User: The target is a bacterial DUF433 domain-containing protein. Its site spans helices and neighbouring loops, and the binder is an antibody Fv.

Target: MIEWNQFIVIDSDIRGGKPCIKGTRITVYDVLEYMAGGMSEPEILADFPSLKPEHLRAVLAFAAQRERRLVMAMPHETAA

Starting design: VH: EVQLVQSGAEVKKPGSSVKVSCKASGYTFSDYPISWVRQAPGQGLEWMGEINLLEDQTYYAQKFQGRVTITADESTSTAYMELSSLRSEDTAVYYCARFGMRRNYADNYWGQGTLVTVSS VL: NFMLTQPHSVSESPGKTVTISCTRSSGSIGYPPVQWYQQRPGSAPTTVIYRNRNRPSGVPDRFSGSIDSSSNSASLTISGLKTEDEADYYCQSYDIDSLSWVFGGGTKLTVL

A model of the two together, with the target as the first chain:
Amino acid sequence: MIEWNQFIVIDSDIRGGKPCIKGTRITVYDVLEYMAGGMSEPEILADFPSLKPEHLRAVLAFAAQRERRLVMAMPHETAA
Amino acid sequence: EVQLVQSGAEVKKPGSSVKVSCKASGYTFSDYPISWVRQAPGQGLEWMGEINLLEDQTYYAQKFQGRVTITADESTSTAYMELSSLRSEDTAVYYCARFGMRRNYADNYWGQGTLVTVSS
Amino acid sequence: NFMLTQPHSVSESPGKTVTISCTRSSGSIGYPPVQWYQQRPGSAPTTVIYRNRNRPSGVPDRFSGSIDSSSNSASLTISGLKTEDEADYYCQSYDIDSLSWVFGGGTKLTVL
Repeated sequence: MIEWNQFIVIDSDIRGGKPCIKGTRITVYDVLEYMAGGMSEPEILADFPSLKPEHLRAVLAFAAQRERRLVMAMPHETAA
Repeated sequence: EVQLVQSGAEVKKPGSSVKVSCKASGYTFSDYPISWVRQAPGQGLEWMGEINLLEDQTYYAQKFQGRVTITADESTSTAYMELSSLRSEDTAVYYCARFGMRRNYADNYWGQGTLVTVSS
Repeated sequence: NFMLTQPHSVSESPGKTVTISCTRSSGSIGYPPVQWYQQRPGSAPTTVIYRNRNRPSGVPDRFSGSIDSSSNSASLTISGLKTEDEADYYCQSYDIDSLSWVFGGGTKLTVL
């Protein structure tokens, strides 16, 4: 399992303290919403060229670890 | 609705600089990158670079590295492209555009274009 | 770095079907996805296909996009051609290696 803490930081001054990919303002939740919306890895990397596959795996590892302790938000249909 | 509105046409002399603005509305400005694309008369589309505020990054096509500067002002929701050391071959229509692959399928909007003419 | 190659021009009669190809020189076409833009003279481009095969709202269903992995090409197909479809068409995709958006050279569609 990837060590997500190498790639995800929580900073109270960034995005209200939401977990973000290190060095960016991109939250874990942003990435999870992109994936739930049907974006593939190449599509996400095209929108965020500074990211690498390991950043996306770190987001999933972060979410998976939280799910073992808490009820994880299920993907749902986005209201138009 | 999403709109990208650009500054007006400019006539410039060789060796000078031009700065084109692109005011965005209808969405949260910092959430989406803004790209710049130019089109010389009778020619195709050529990507110049983009700014992505979520990444805090700016990207440039190699051809324009060192001559182009792309910036943004979040308070006015405006992106800027500055091209320096202008030559006659820089005569083109310059577009801003919002490219992206996000599920929000309104992600590919274009500004109306700004004609920049470089002549002596 | 890859290039996207389009035919310089295509022509076809009203009511017929035309296909515009977009061949990628290296790597796999469609990954990242391909967009298609229509540009009428004197106007900004507008999106007719995004993410390989999706149509934005307001684009007629006679416009369709497809991917052919064997020829490493994307195609824009326009059926039931109308004179208003006469325009330049550009394909576009993202190059992860150069961190750049790439456009094809453009195709002039003439409707005769």

Advisor: Numbering is sequential along each chain. All structures and outcomes here are computed predictions, and real binding may differ.

User: The first step is heavy E55N + light Y94L. The glutamate rests against target F48 and hydrogen-bonds to the side chain and backbone of target S50; the tyrosine touches target A46 and P49. Does this variant bind less well?

Advisor: Yes, far less well in the prediction, with no reliable placement on the target. Either mutation could be responsible, and the starting design stays.

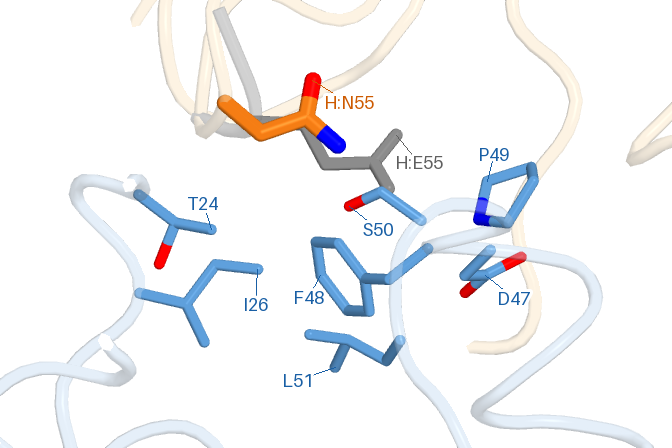
Heavy E55N overlaid on the earlier pose, with the old side chain gray, the new one orange and target residues, including F48 and S50, blue. Each close-up shows one of several predicted models, with close polar atoms joined by dashes; the text follows the consensus of the predictions, so the two can differ.

User: Would heavy E55I alone, replacing that partner of target F48 and S50, be worth keeping?

Advisor: No, predicted binding declines sharply, and the pose is uncertain. Isoleucine's side chain cannot hydrogen-bond, which probably costs the hold on target S50.

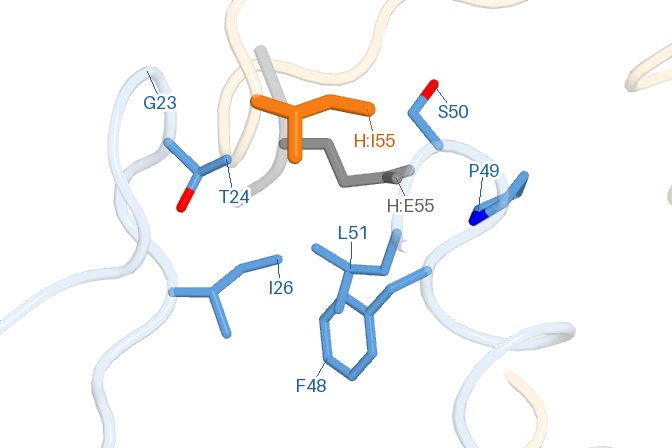
Heavy E55I beside target F48, P49 and S50.

User: Heavy R102 lies against target Y34 and M39. Is heavy R102A an upgrade?

Advisor: No, more of a predicted sidegrade, so it is not kept. Alanine still touches target M39, while heavy R103 picks up target Y34 and F48, perhaps compensating.

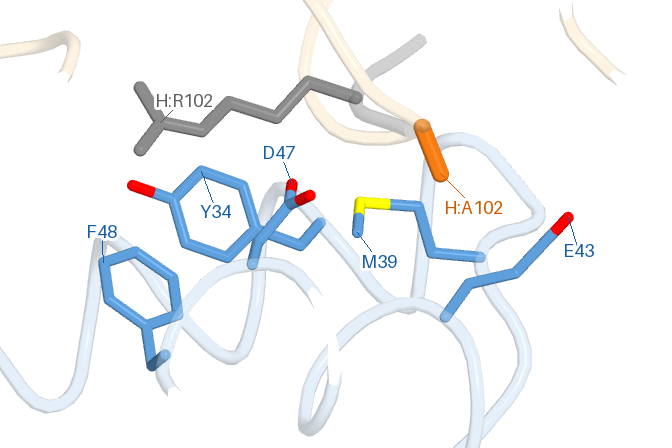
Heavy R102A near target Y34 and M39.

User: Heavy M101 touches target E43, and its backbone hydrogen-bonds to target D47. Is binding stronger or weaker with heavy M101F?

Advisor: Stronger, as modelled, making this the best design so far. Phenylalanine keeps both contacts and adds target A46, suggesting that its broad ring covers the helix better. Heavy E55 also settles against target S50, and light I96 against target P42.

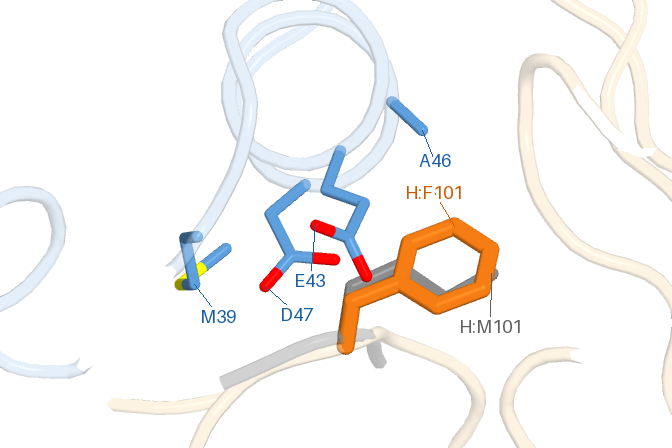
Heavy M101F with target E43, A46 and D47.

User: Does heavy E55D, shortening the side chain that meets target F48 and S50, do anything to binding?

Advisor: Not really, it is predicted to be neutral, and glutamate stays. Aspartate keeps one hydrogen bond to target S50 but leaves F48. The backbone bond from heavy L54 to target R25 also goes, as does a salt bridge from heavy R102 to target D47. A carboxylate reaching the serine may be enough.

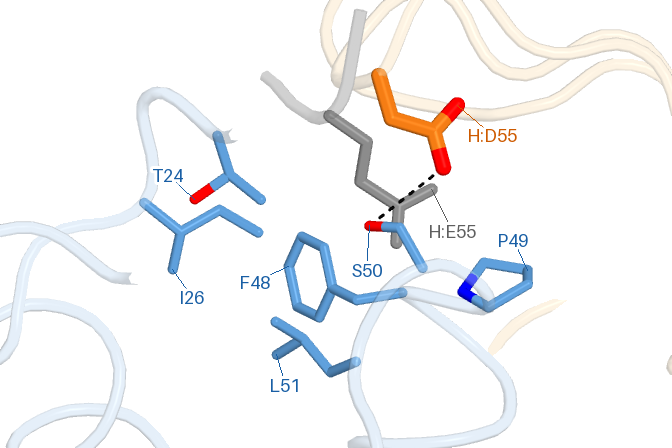
Heavy E55D beside target F48 and S50.

User: With heavy F101 in place, does heavy E55I at that same serine contact make the binder stickier?

Advisor: No, it is expected to be much less sticky, with no dependable pose. The phenylalanine apparently cannot make up for the missing carboxylate.

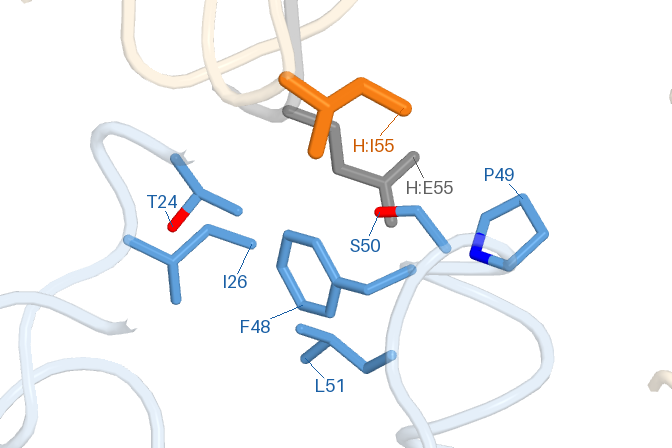
Heavy E55I near target I26, F48 and S50.

User: Heavy Y59 touches target P49 and hydrogen-bonds to the target S50 backbone; light R51 forms a salt bridge with target E43. Does heavy Y59L + light R51P bind less well?

Advisor: Yes, less well by prediction. Leucine retains target P49 but lacks the hydroxyl for the hydrogen bond, and proline only grazes target E43. Heavy N52 also loses its bond to the target D47 backbone. These polar losses probably matter, though neither mutation can be singled out.

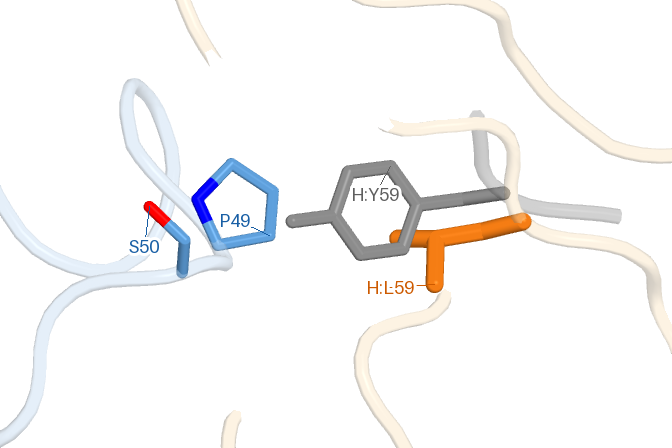
Heavy Y59L beside target P49 and S50.

User: Heavy L54 lies against target R25 and F48, with a backbone bond to that arginine; heavy F101 contacts target E43, A46 and D47. Would heavy L54V + heavy F101M be worth keeping?

Advisor: No, computed binding drops steeply, and no trustworthy complex emerges. The pair undoes an earlier gain, and valine may be too short, but their shares are unknown.

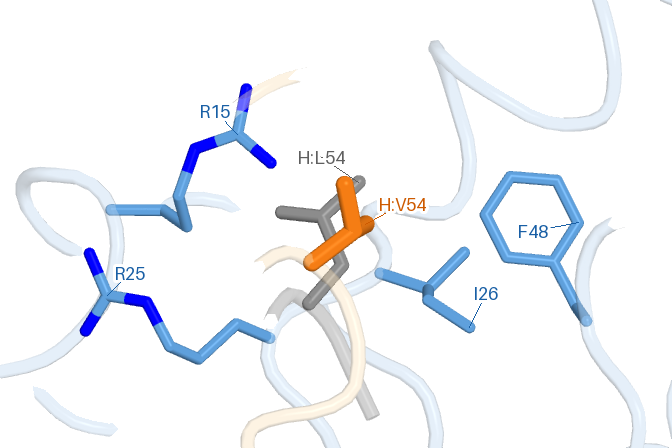
Heavy L54V with target R25, I26 and F48.

User: Is heavy E55H, replacing the acid bonded to target S50, an upgrade?

Advisor: No, a large predicted downgrade, leaving the pose unresolved. Histidine can hydrogen-bond, so polarity alone seems insufficient; charge or shape may matter too.

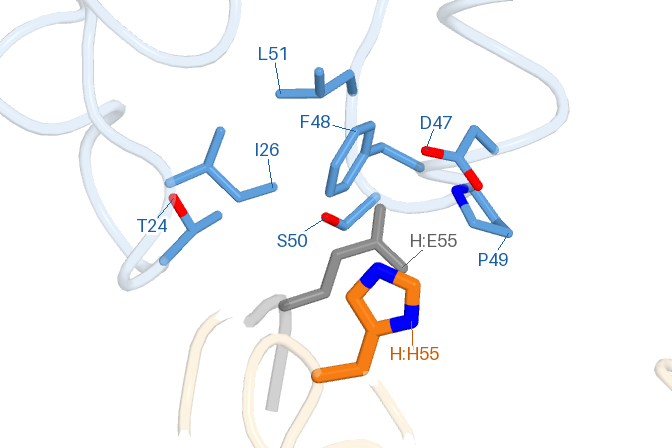
Heavy E55H near target F48, P49 and S50.

User: Light P33 touches target E43, while heavy E55 holds target S50. Does heavy E55I + light P33Y make the binder stickier?

Advisor: No, far less sticky as modelled, with no clear placement. Heavy E55I does that alone, so this step says little about the tyrosine.

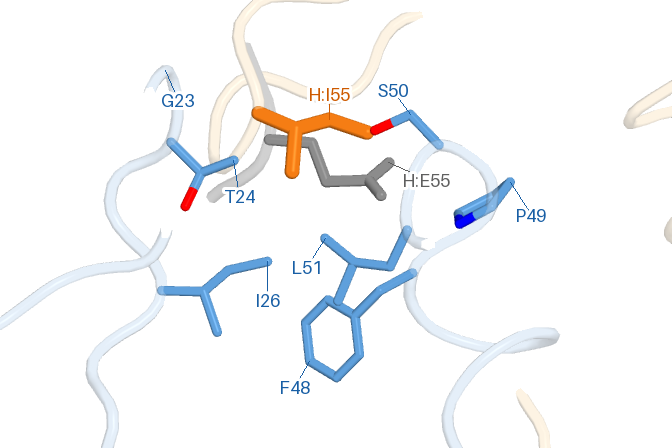
Heavy E55I alongside target T24, F48 and S50.

User: Heavy G100 only brushes target D47. Is binding stronger or weaker with heavy G100K?

Advisor: Weaker in the prediction, although lysine forms a salt bridge with target D47. Packing is lost between heavy E55 and target S50, and between light Y31 and target P42. Glycine's small size or flexibility may help the surrounding loops sit properly.

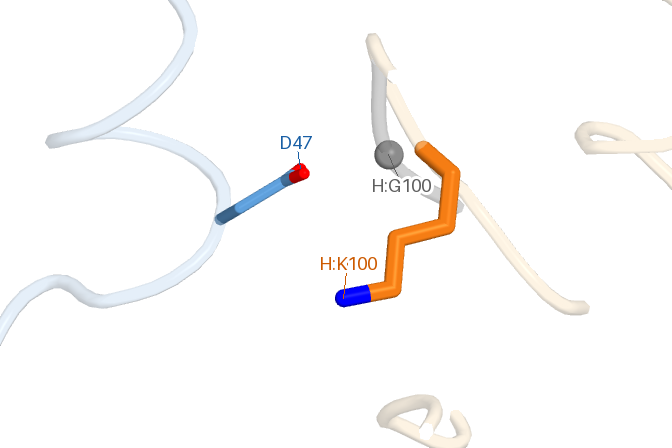
Heavy G100K beside target D47.

User: Does heavy L54M, changing the leucine against target R25 and F48, do anything to binding?

Advisor: Yes, it strengthens predicted binding and joins heavy F101 in the best design so far. Methionine preserves those contacts, including the backbone bond, and adds target I26. Its longer, flexible chain probably reaches further into this hydrophobic patch.

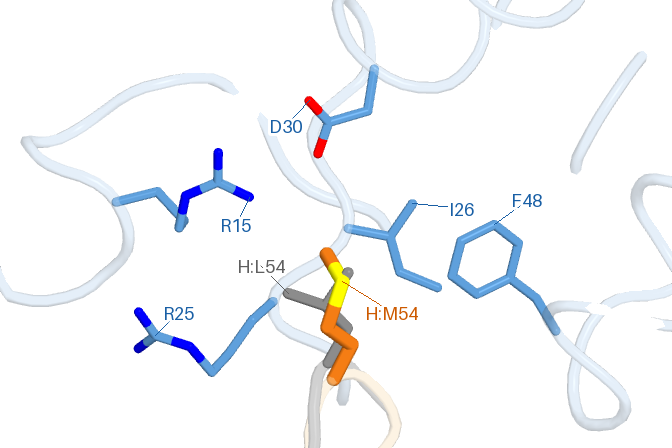
Heavy L54M with target R25, I26 and F48.

User: Heavy M54R + heavy E55I changes the residues meeting target R25, I26, F48 and S50. Does it make the binder stickier?

Advisor: No, much less sticky by prediction, without a credible pose. Arginine may suit the hydrophobic patch poorly, but heavy E55I could explain the whole loss.

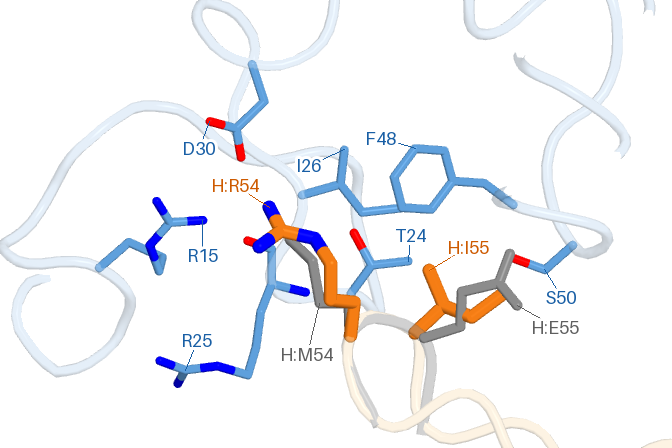
Heavy M54R + heavy E55I overlaid on the earlier pose, near target R25, I26, F48 and S50.

User: Heavy R102 now touches target Y34, M39 and F48, and holds target D47 by a backbone hydrogen bond and a salt bridge. Light W101 skims target A46. Does heavy R102F + light W101M bind less well?

Advisor: Yes, it is expected to bind far less well, and its placement is too uncertain to show why. Alanine is tolerated at heavy 102 in the starting design, so the tryptophan may have a structural role, but no variant isolates it.

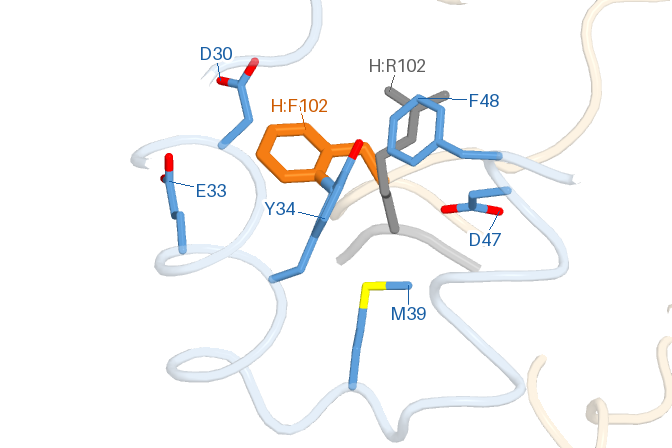
Heavy R102F with target Y34, M39, D47 and F48.

User: Would heavy E55T, at the contact with target F48 and S50, be worth keeping?

Advisor: No, modelled binding falls greatly, with no settled pose. Threonine is short and uncharged, and its hydroxyl probably cannot replace the carboxylate.

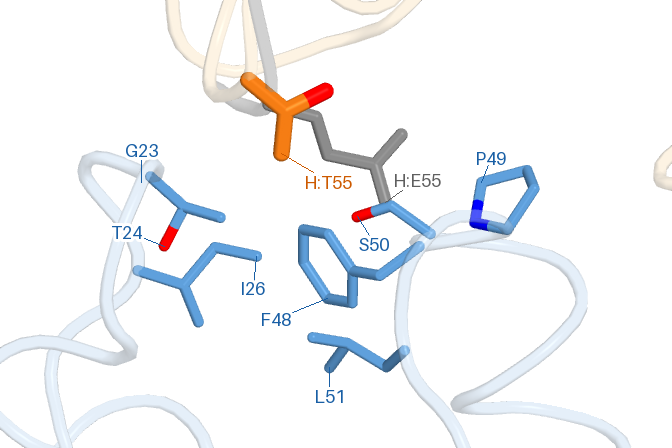
Heavy E55T overlaid on the earlier pose, beside target F48 and S50.

User: Heavy Y59 still meets target P49 and the S50 backbone. Is heavy Y59N an upgrade?

Advisor: No, a major computed downgrade, with no convincing complex. Asparagine likely lacks both the surface to cover the proline and the reach to bond to the backbone.

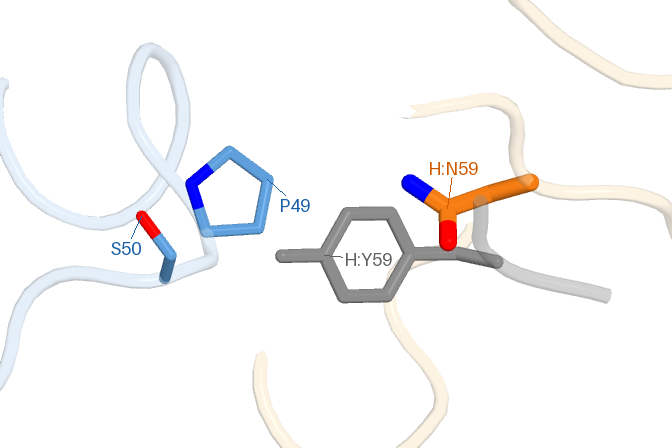
Heavy Y59N near target P49 and S50.

User: Heavy E55K reverses the charge facing target F48 and S50. Stronger or weaker?

Advisor: Far weaker in the prediction, and the pose is unreliable. Lysine's side chain donates hydrogen bonds where this target loop seems to want a negatively charged acceptor.

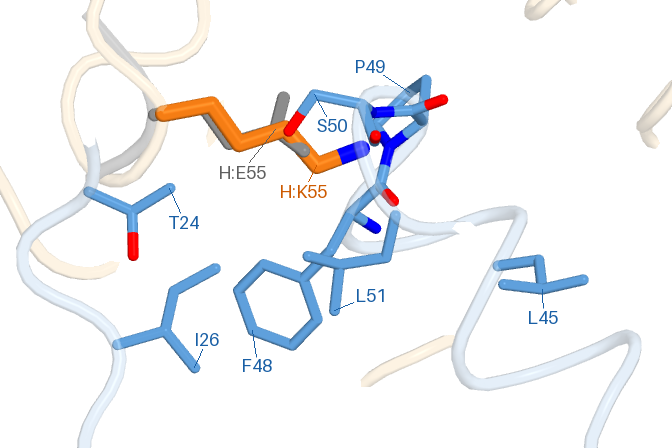
Heavy E55K overlaid on the earlier pose, near target F48, P49 and S50.

User: Heavy R102 contacts target Y34, M39, D47 and F48; light P32 touches target P42. Does heavy R102Y + light P32L make the binder stickier?

Advisor: Yes, stickier as modelled, and both mutations are kept. Tyrosine retains target Y34, M39 and the backbone bond to D47, giving up F48 and the salt bridge. Leucine spans target P42, E43 and A46. Heavy F101 gains packing against target D47, while heavy E55 loses it against target S50, and light I96 against target P42. Broader coverage of the helix may explain the gain, but the credit belongs to the pair.

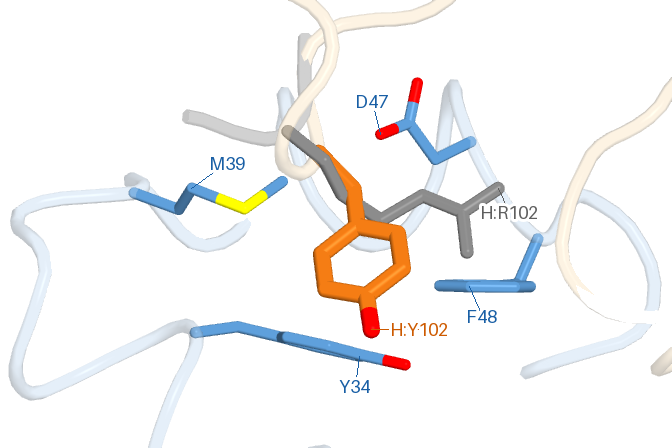
Heavy R102Y with target Y34, M39, D47 and F48.

User: Which design is best overall?

Advisor: The one carrying heavy L54M + heavy M101F + heavy R102Y + light P32L. It is predicted to bind far better than the start, with a confidently modelled interface.

Final design: VH: EVQLVQSGAEVKKPGSSVKVSCKASGYTFSDYPISWVRQAPGQGLEWMGEINLMEDQTYYAQKFQGRVTITADESTSTAYMELSSLRSEDTAVYYCARFGFYRNYADNYWGQGTLVTVSS VL: NFMLTQPHSVSESPGKTVTISCTRSSGSIGYLPVQWYQQRPGSAPTTVIYRNRNRPSGVPDRFSGSIDSSSNSASLTISGLKTEDEADYYCQSYDIDSLSWVFGGGTKLTVL

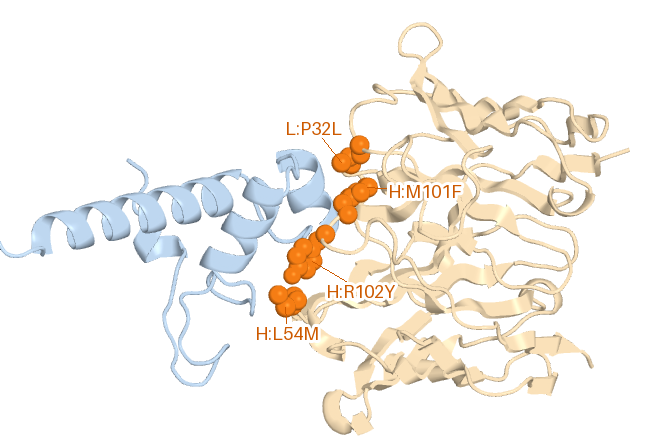
The whole final complex, with the target pale blue, the binder pale orange and side chains that differ from the start as orange spheres.

User: What does this target want from a binder?

Advisor: Most clearly, the predictions favor an acid at heavy 55, hydrogen-bonded to target S50. Glutamate and aspartate serve about equally, whereas isoleucine, histidine, threonine and lysine each fare far worse. Nearby, they favor tyrosine at heavy 59, its ring on target P49 and its hydroxyl at the S50 backbone.

Around those polar contacts, they favor broad packing: methionine at heavy 54 reaching target I26, phenylalanine at heavy 101 over target E43 and A46, and, as a pair, tyrosine at heavy 102 on target Y34 and M39 with leucine at light 32 along the helix.

They argue against asparagine at heavy 59, and against lysine at heavy 100 despite its salt bridge. Keeping light R51, Y94 and W101 is prudent, though that evidence comes only from paired mutations.